A minibinder at the strand edge of a dUTPase-like domain

The exposed edge of a β-strand poses a particular problem of recognition. Its backbone amides and carbonyls can pair with an incoming strand, but water offers them hydrogen bonds too. A binder must hold its own strand in register while accommodating the aliphatic, aromatic and charged side chains on either side. The target here, a dUTPase-like domain-containing protein, presents such an edge to a minibinder of 67 residues.

Target sequence: MADEALYVYLEGPGATLPEQQQRNNYIFYSPVPFTLYPRGVALLSLRLSIIIPRGYIGCFFSLTDANMFGLYASSRIIHAGHREELSVLLFNHDDRFYEGRAGDPVACLVMERLIYPPVRQATLI

Starting binder sequence: MEEILIDLEEVKEALERPYDDLNIWVEDGKIVIKVTSEEYGIFVYEFSPDDEEAMEFLEELLEYMRD

Computed backbone of the complex, before any changes:
Amino acid sequence: MADEALYVYLEGPGATLPEQQQRNNYIFYSPVPFTLYPRGVALLSLRLSIIIPRGYIGCFFSLTDANMFGLYASSRIIHAGHREELSVLLFNHDDRFYEGRAGDPVACLVMERLIYPPVRQATLI
Amino acid sequence: MEEILIDLEEVKEALERPYDDLNIWVEDGKIVIKVTSEEYGIFVYEFSPDDEEAMEFLEELLEYMRD
Repeated sequence: MADEALYVYLEGPGATLPEQQQRNNYIFYSPVPFTLYPRGVALLSLRLSIIIPRGYIGCFFSLTDANMFGLYASSRIIHAGHREELSVLLFNHDDRFYEGRAGDPVACLVMERLIYPPVRQATLI
Repeated sequence: MEEILIDLEEVKEALERPYDDLNIWVEDGKIVIKVTSEEYGIFVYEFSPDDEEAMEFLEELLEYMRD
């Protein structure tokens, strides 16, 4: 039981634990207020790191929001066993500043159990 | 916190230290890179798109941010 936990290290002020929303979805929150400049891009530190439990992989992606993205959500795969610092890539496709608040949801992690099925050629039907 | 104007080598150094966010945008025909660190301060580098060396650095930085 304890061996299959998502371990989180809070690395700085304002960092908070992610919230498990459903069985395998974990919501991460901004530790600080942030600004996205018109037509700009930002890489925002979550001031935390995680360790994915052995036997799982994680898909980490920014939350899509009409106010934040319009067009793009970044994603990446996180492998088990490594202490991984998390940052979120955010785009502002608007001509106005976007003002985010501390505690706003900005990213999601989805974890799945790894399986290793062999490759087989399908037979003709 | 007060913003400090820096040059290309100084922005490279700022990015080697821990930082809280990195913003890139275009303003008044210049490209602006802003590195914000609660621990180290706020650093701003502005350059013209005609600056070949800075543009090469920008390309590398954008590739890094996508990883």

Every structure and outcome below is a computed view of the interface, and none is a laboratory measurement.

In the starting design, Asp20, Leu22 and Ile24 of the binder's first strand form backbone hydrogen bonds with target Ser45, Leu43 and Val41, respectively. Binder Asp21 lies against target Leu44, and binder Asn23, Trp25 and Lys34 gather around target Tyr37. The binder's Asp20 and Glu38 form salt bridges with target Arg47, while Met65 in its second helix rests on target Val41, Leu43 and Leu89. Each variant makes one edit to the binder, starting from the best design so far, and is compared with that design.

(1) If p.Ile24Trp is made in the first strand, the binder is predicted to bind the target far worse. Ile24 pairs through its backbone with target Val41, whereas the tryptophan variant cannot be placed on the target with confidence. Tryptophan has the same backbone groups, so the difficulty presumably lies in fitting its bulky indole beside the paired strands. Ile24 stays.

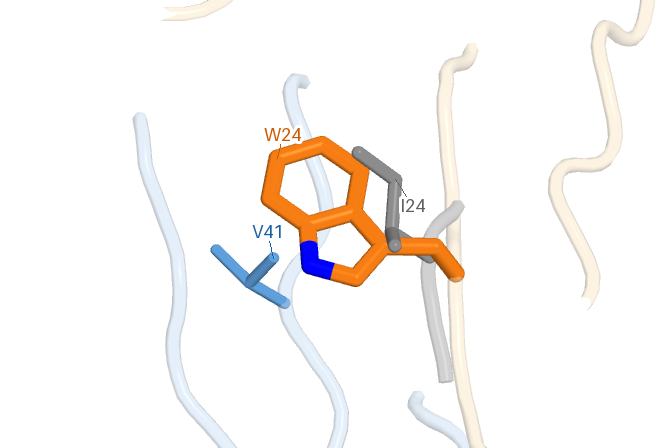
The p.Ile24Trp variant is laid onto the earlier design's pose near target Val41, with the old side chain gray, the new one orange and target residues blue. These views use one predicted model apiece and draw its polar contacts as dashes; the text counts only contacts that most of the models share.

(2) Carrying p.Met65Ile in the second helix, the binder forms a predicted interaction that roughly matches that of the best design so far. Isoleucine keeps methionine's contacts with target Leu43 and Leu89 but no longer reaches Val41. This partial hydrophobic cover appears sufficient, though it brings no advantage, and Met65 is retained.

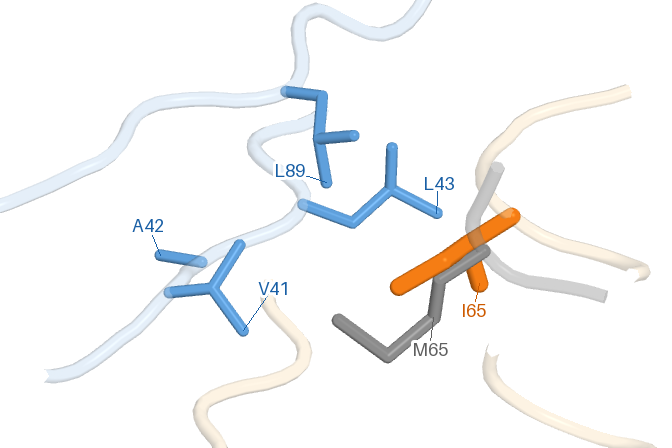
The p.Met65Ile edit is shown with target Val41, Ala42, Leu43 and Leu89.

(3) For the p.Val26Pro variant, binding to the target is predicted to improve. Val26, in the first strand, has no persistent contact with the target, but proline lies against target Arg39. Its ring may supply a compact packing surface, and its restricted backbone may also help to shape this end of the strand for binding. The edit is carried forward.

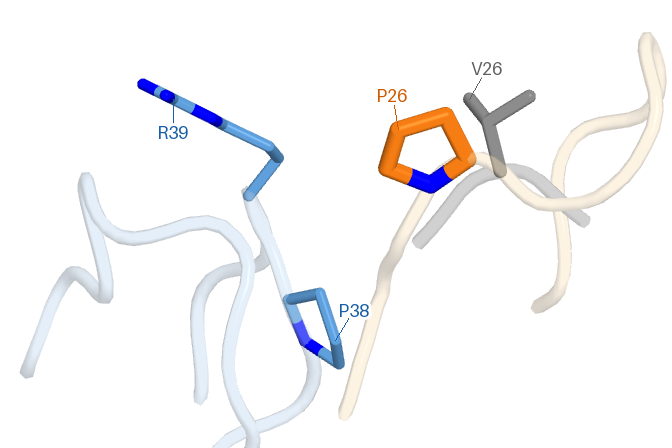
The p.Val26Pro edit is shown beside target Pro38 and Arg39.

(4) The modelled complex with the p.Asn23Met variant is about as tight as that of the best design so far. Methionine at this first-strand position preserves the contact with target Tyr37 and adds one with Ala42. The extra nonpolar contact may be offset by the cost of ordering a flexible side chain. Asn23 remains.

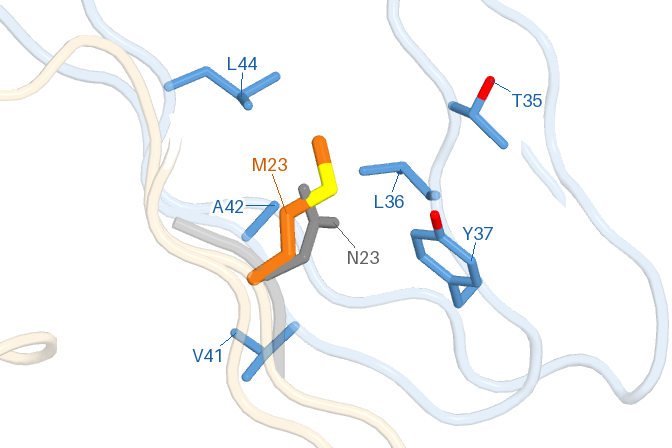
The p.Asn23Met edit is shown among target residues including Tyr37, Ala42 and Leu44.

(5) If p.Trp25Tyr is made in the first strand, the binder is expected to bind worse. Both side chains lie against target Tyr37, so the partner is unchanged. The fused rings of tryptophan plausibly fit that tyrosine better than a single phenol ring does, and Trp25 is kept.

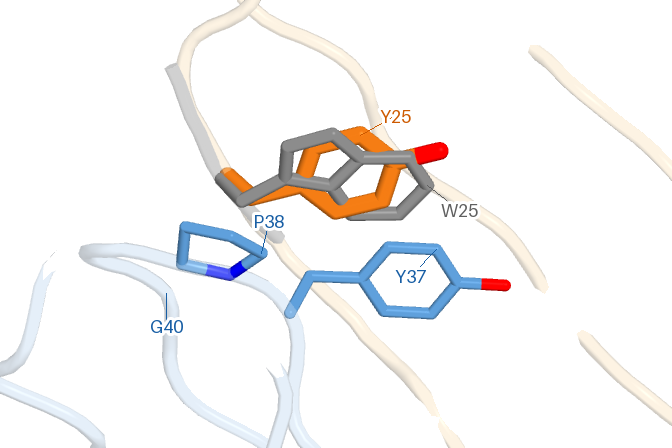
The p.Trp25Tyr edit is shown with target Tyr37, Pro38 and Gly40.

(6) Carrying p.Met65Glu, the binder forms a far weaker predicted interaction. The helix loses methionine's hold on target Val41, Leu43 and Leu89, and glutamate finds no lasting partner. The binder also shifts, bringing its Leu22 against target Leu43 and breaking the backbone hydrogen bond between its Asp20 and target Ser45. A carboxylate is costly to strip of water against aliphatic side chains, which probably explains the rearrangement. The edit is dropped.

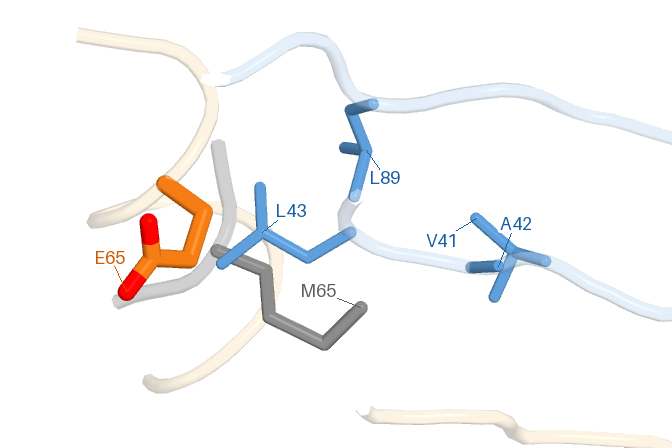
The p.Met65Glu edit is shown near target Val41, Leu43 and Leu89.

(7) For the p.Asn23Asp variant, predicted binding deteriorates sharply. Asn23 rests against target Tyr37, but with aspartate no reliable arrangement of the complex emerges. The two side chains are almost identical in shape, which suggests that the negative charge, or the loss of the amide's hydrogen-bond donor, is responsible. Asparagine is retained.

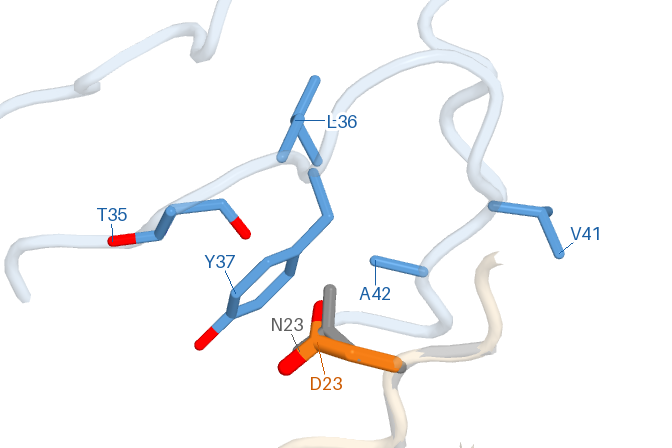
The p.Asn23Asp variant is laid onto the earlier design's pose near target Thr35, Tyr37 and Ala42.

(8) The complex with the p.Met65Leu variant is computed to be less tight than that of the best design so far. Leucine touches target Leu89 but gives up Val41 and Leu43. Elsewhere, binder Asp20 loses both its backbone hydrogen bond to target Ser45 and its salt bridge to Arg47. Since the isomeric isoleucine is tolerated, shape seems to matter here as well as hydrophobicity. Met65 stays.

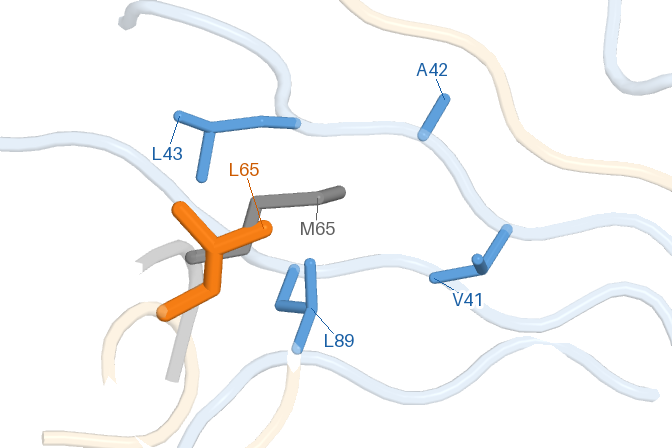
The p.Met65Leu edit is shown with target Val41, Leu43 and Leu89.

(9) If p.Trp25Val is made, the binder is predicted to bind far worse. The indole that meets target Tyr37 is removed, and the binder's position becomes uncertain. Valine generally suits a β-strand, but its short, branched side chain probably cannot stand in for tryptophan against the tyrosine ring. The edit is set aside.

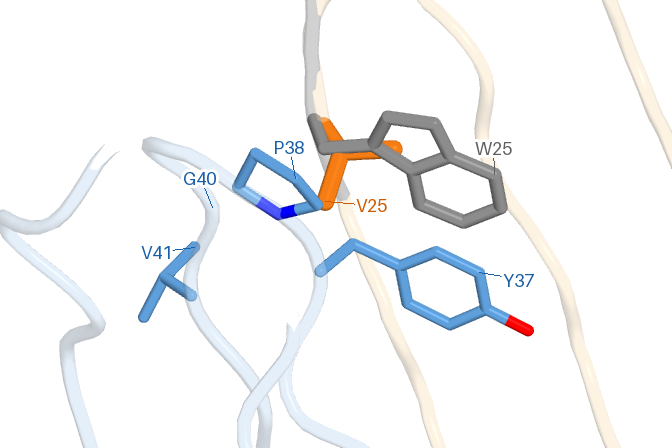
The p.Trp25Val variant is laid onto the earlier design's pose beside target Tyr37, Pro38, Gly40 and Val41.

(10) Carrying p.Ile24Ser, the binder forms a much weaker modelled interaction. Where Ile24 pairs with the backbone of target Val41, the serine variant yields no trustworthy binding geometry. Taken with the tryptophan result, this suggests that a medium-sized hydrophobic side chain supports the pairing strand, perhaps through packing within the binder. Ile24 is kept.

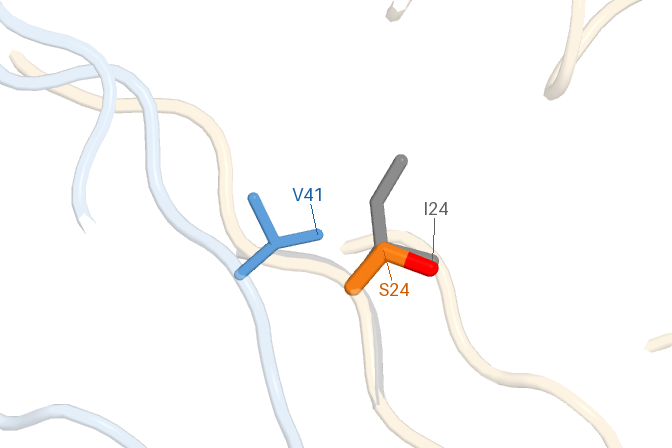
The p.Ile24Ser edit is shown near target Val41.

(11) For the p.Lys34Ser variant, binding is expected to deteriorate. Lys34 reaches from the binder's second strand to form a hydrogen bond with target Tyr37, whereas serine makes no sustained contact. A hydroxyl can form hydrogen bonds too, but this one probably sits too close to the backbone to span the gap. Lysine remains.

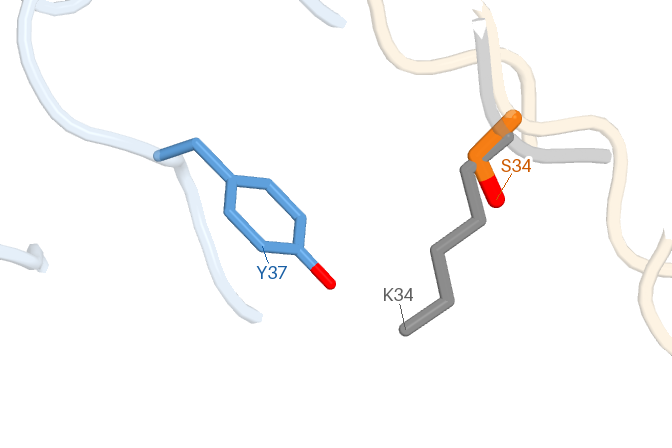
The p.Lys34Ser edit is shown with target Tyr37.

(12) The predicted complex with the p.Met65Val variant is less tight than that of the best design so far. Valine keeps the contact with target Leu43 and loses those with Val41 and Leu89. It is branched like isoleucine but one carbon smaller, and apparently covers too little of the patch. The edit is not adopted.

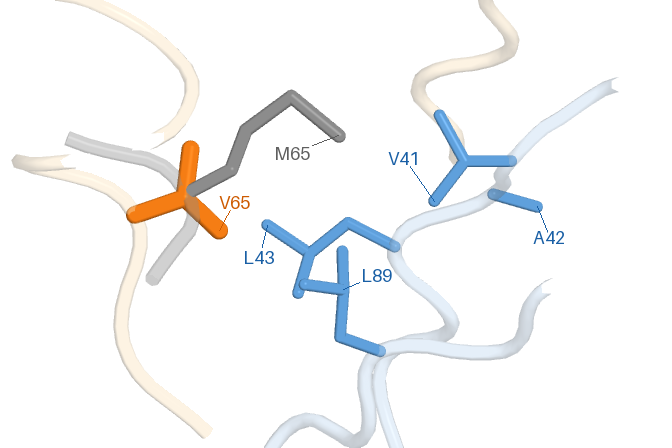
The p.Met65Val edit is shown beside target Val41, Leu43 and Leu89.

(13) If p.Arg66Met is made in the second helix, the binder is predicted to bind better. Arginine and methionine each only graze target Leu89, so the contacts do not explain the gain. One possibility is that an uncharged side chain is easier to accommodate at the rim of a hydrophobic patch. Met66 joins Pro26 in the best design so far.

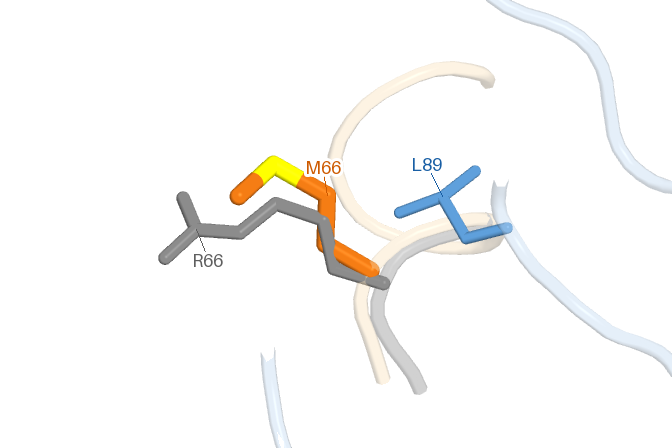
The p.Arg66Met edit is shown near target Leu89.

(14) Carrying p.Lys34Tyr, the binder forms a computed interaction far weaker than that of the best design so far. The new ring lies against target Tyr37, but lysine's hydrogen bond to that residue is gone. This exchange alone hardly explains so large a decline, and a rigid ring may fit poorly where binder Asn23 and Trp25 already meet the same tyrosine. Lys34 stays.

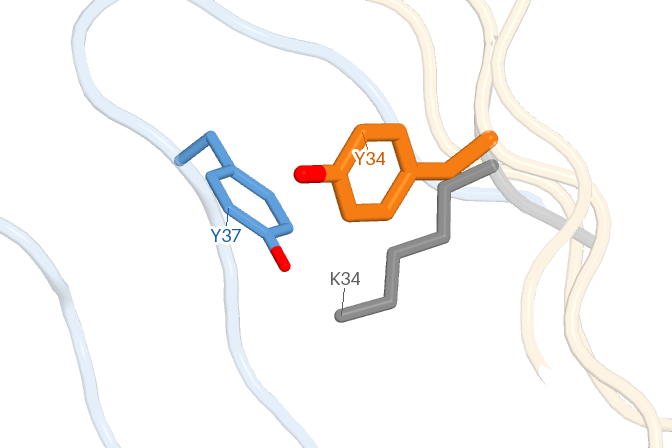
The p.Lys34Tyr edit is shown beside target Tyr37.

(15) For the p.Asp21Leu variant, predicted binding improves. Aspartate at this first-strand position lies against target Leu44, while leucine meets both Leu44 and Phe34. Binder Asn23 also gains a hydrogen bond to the backbone of target Thr35. An aliphatic side chain probably suits these nonpolar neighbours better than a carboxylate and may help the strand to settle. Leu21 is carried forward with Pro26 and Met66.

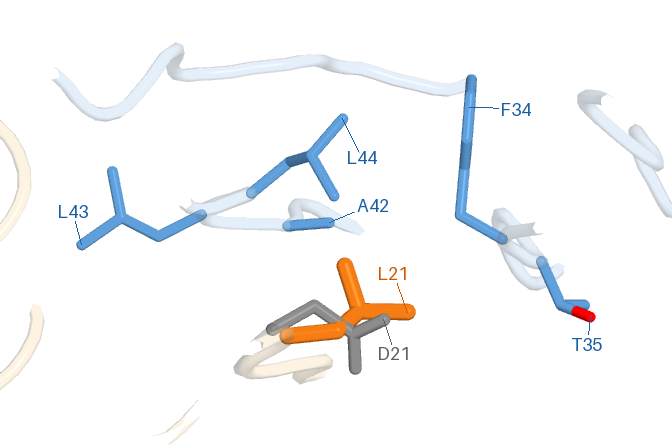
The p.Asp21Leu edit is shown among target residues including Phe34, Thr35 and Leu44.

(16) The complex with the p.Glu38Lys variant is predicted to be about as tight as that of the best design so far. Reversing the charge in this binder loop removes its salt bridge from position 38 to target Arg47, and lysine instead lies against target Val32, as does binder Asp20. Binder Glu39 now pairs with target Arg47 and touches target Pro13, which may compensate for the loss. Glu38 is retained.

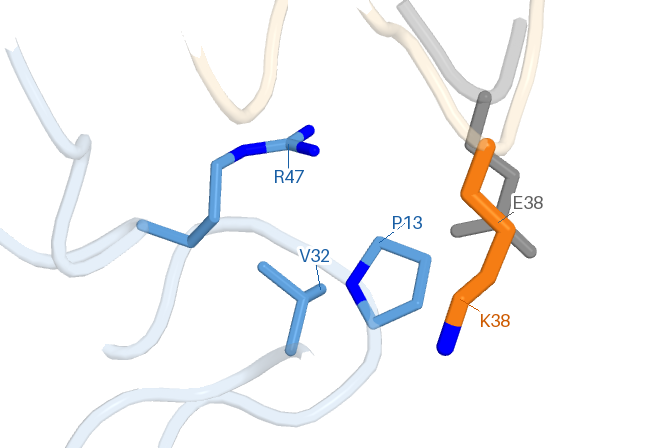
The p.Glu38Lys edit is shown with target Pro13, Val32 and Arg47.

(17) If p.Trp25Asn is made, the binder is expected to bind worse. Asparagine still touches target Tyr37, but its small polar amide offers much less surface than an indole. As with tyrosine at this position, keeping the contact seems insufficient without tryptophan's breadth. Trp25 remains.

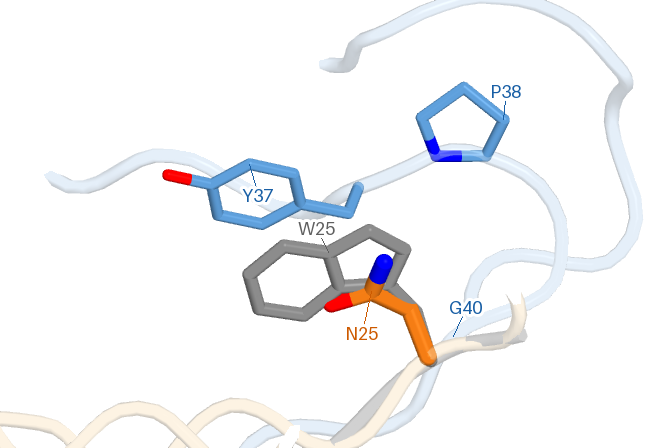
The p.Trp25Asn edit is shown near target Tyr37, Pro38 and Gly40.

(18) Carrying p.Lys34Arg, the binder forms a predicted interaction about equal to that of the best design so far. Lysine both lies against target Tyr37 and forms a hydrogen bond with it, while arginine keeps only the packing. The hydrogen bond therefore appears dispensable when the replacement is also long, flexible and positively charged. Lys34 is kept.

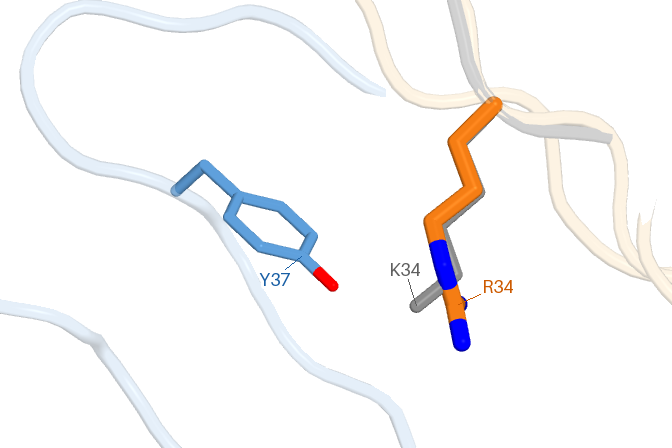
The p.Lys34Arg edit is shown with target Tyr37.

(19) For the p.Glu38Ala variant, computed binding is essentially unchanged. The salt bridge from this loop position to target Arg47 disappears, and alanine establishes no consistent contact in its place. The ion pair probably contributes little, perhaps because binder Asp20 also pairs with that arginine. The edit is not carried forward.

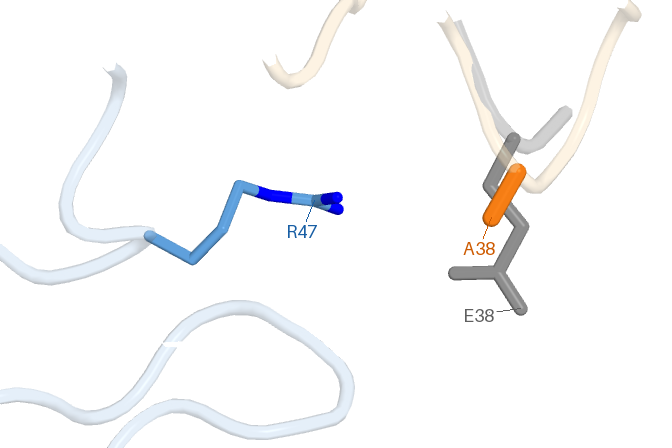
The p.Glu38Ala edit is shown near target Arg47.

The best design overall carries p.Asp21Leu, p.Val26Pro and p.Arg66Met. It is predicted to bind far better than the starting design, and its interface is modelled with confidence.

Final binder sequence: MEEILIDLEEVKEALERPYDLLNIWPEDGKIVIKVTSEEYGIFVYEFSPDDEEAMEFLEELLEYMMD

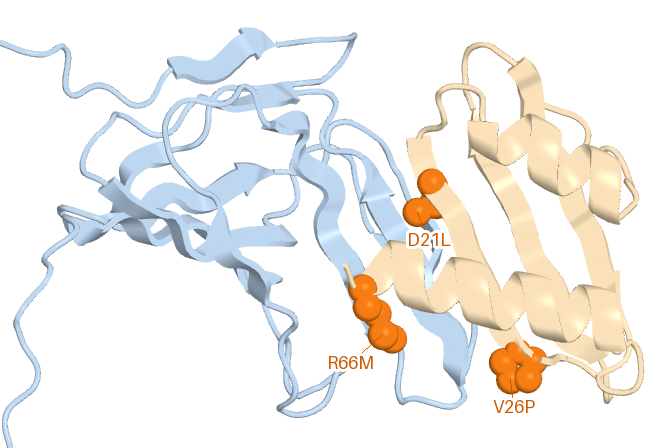
The whole final complex is shown with the target pale blue, the binder pale orange and the side chains that differ from the start as orange spheres.

The predictions favor a binder whose residues 20, 22 and 24 pair with the target's strand edge, supported by closely fitted side chains. Along that strand they favor leucine at 21 against target Phe34 and Leu44, isoleucine at 24 over a very bulky or small polar residue, and proline at 26 against target Arg39. Around target Tyr37 they favor a broad indole at binder position 25, neutral asparagine or methionine at 23, and lysine or arginine at 34. Smaller residues at 25, aspartate at 23, and serine or tyrosine at 34 are best avoided.

On the binder's helix, the predictions favor a hydrophobic residue at 65 that spans target Leu43 and Leu89, as methionine and isoleucine do. Leucine and valine fall short there, and glutamate is strongly disfavored. Methionine is preferred to arginine at binder position 66, while loop position 38 tolerates negative, neutral and positive side chains alike.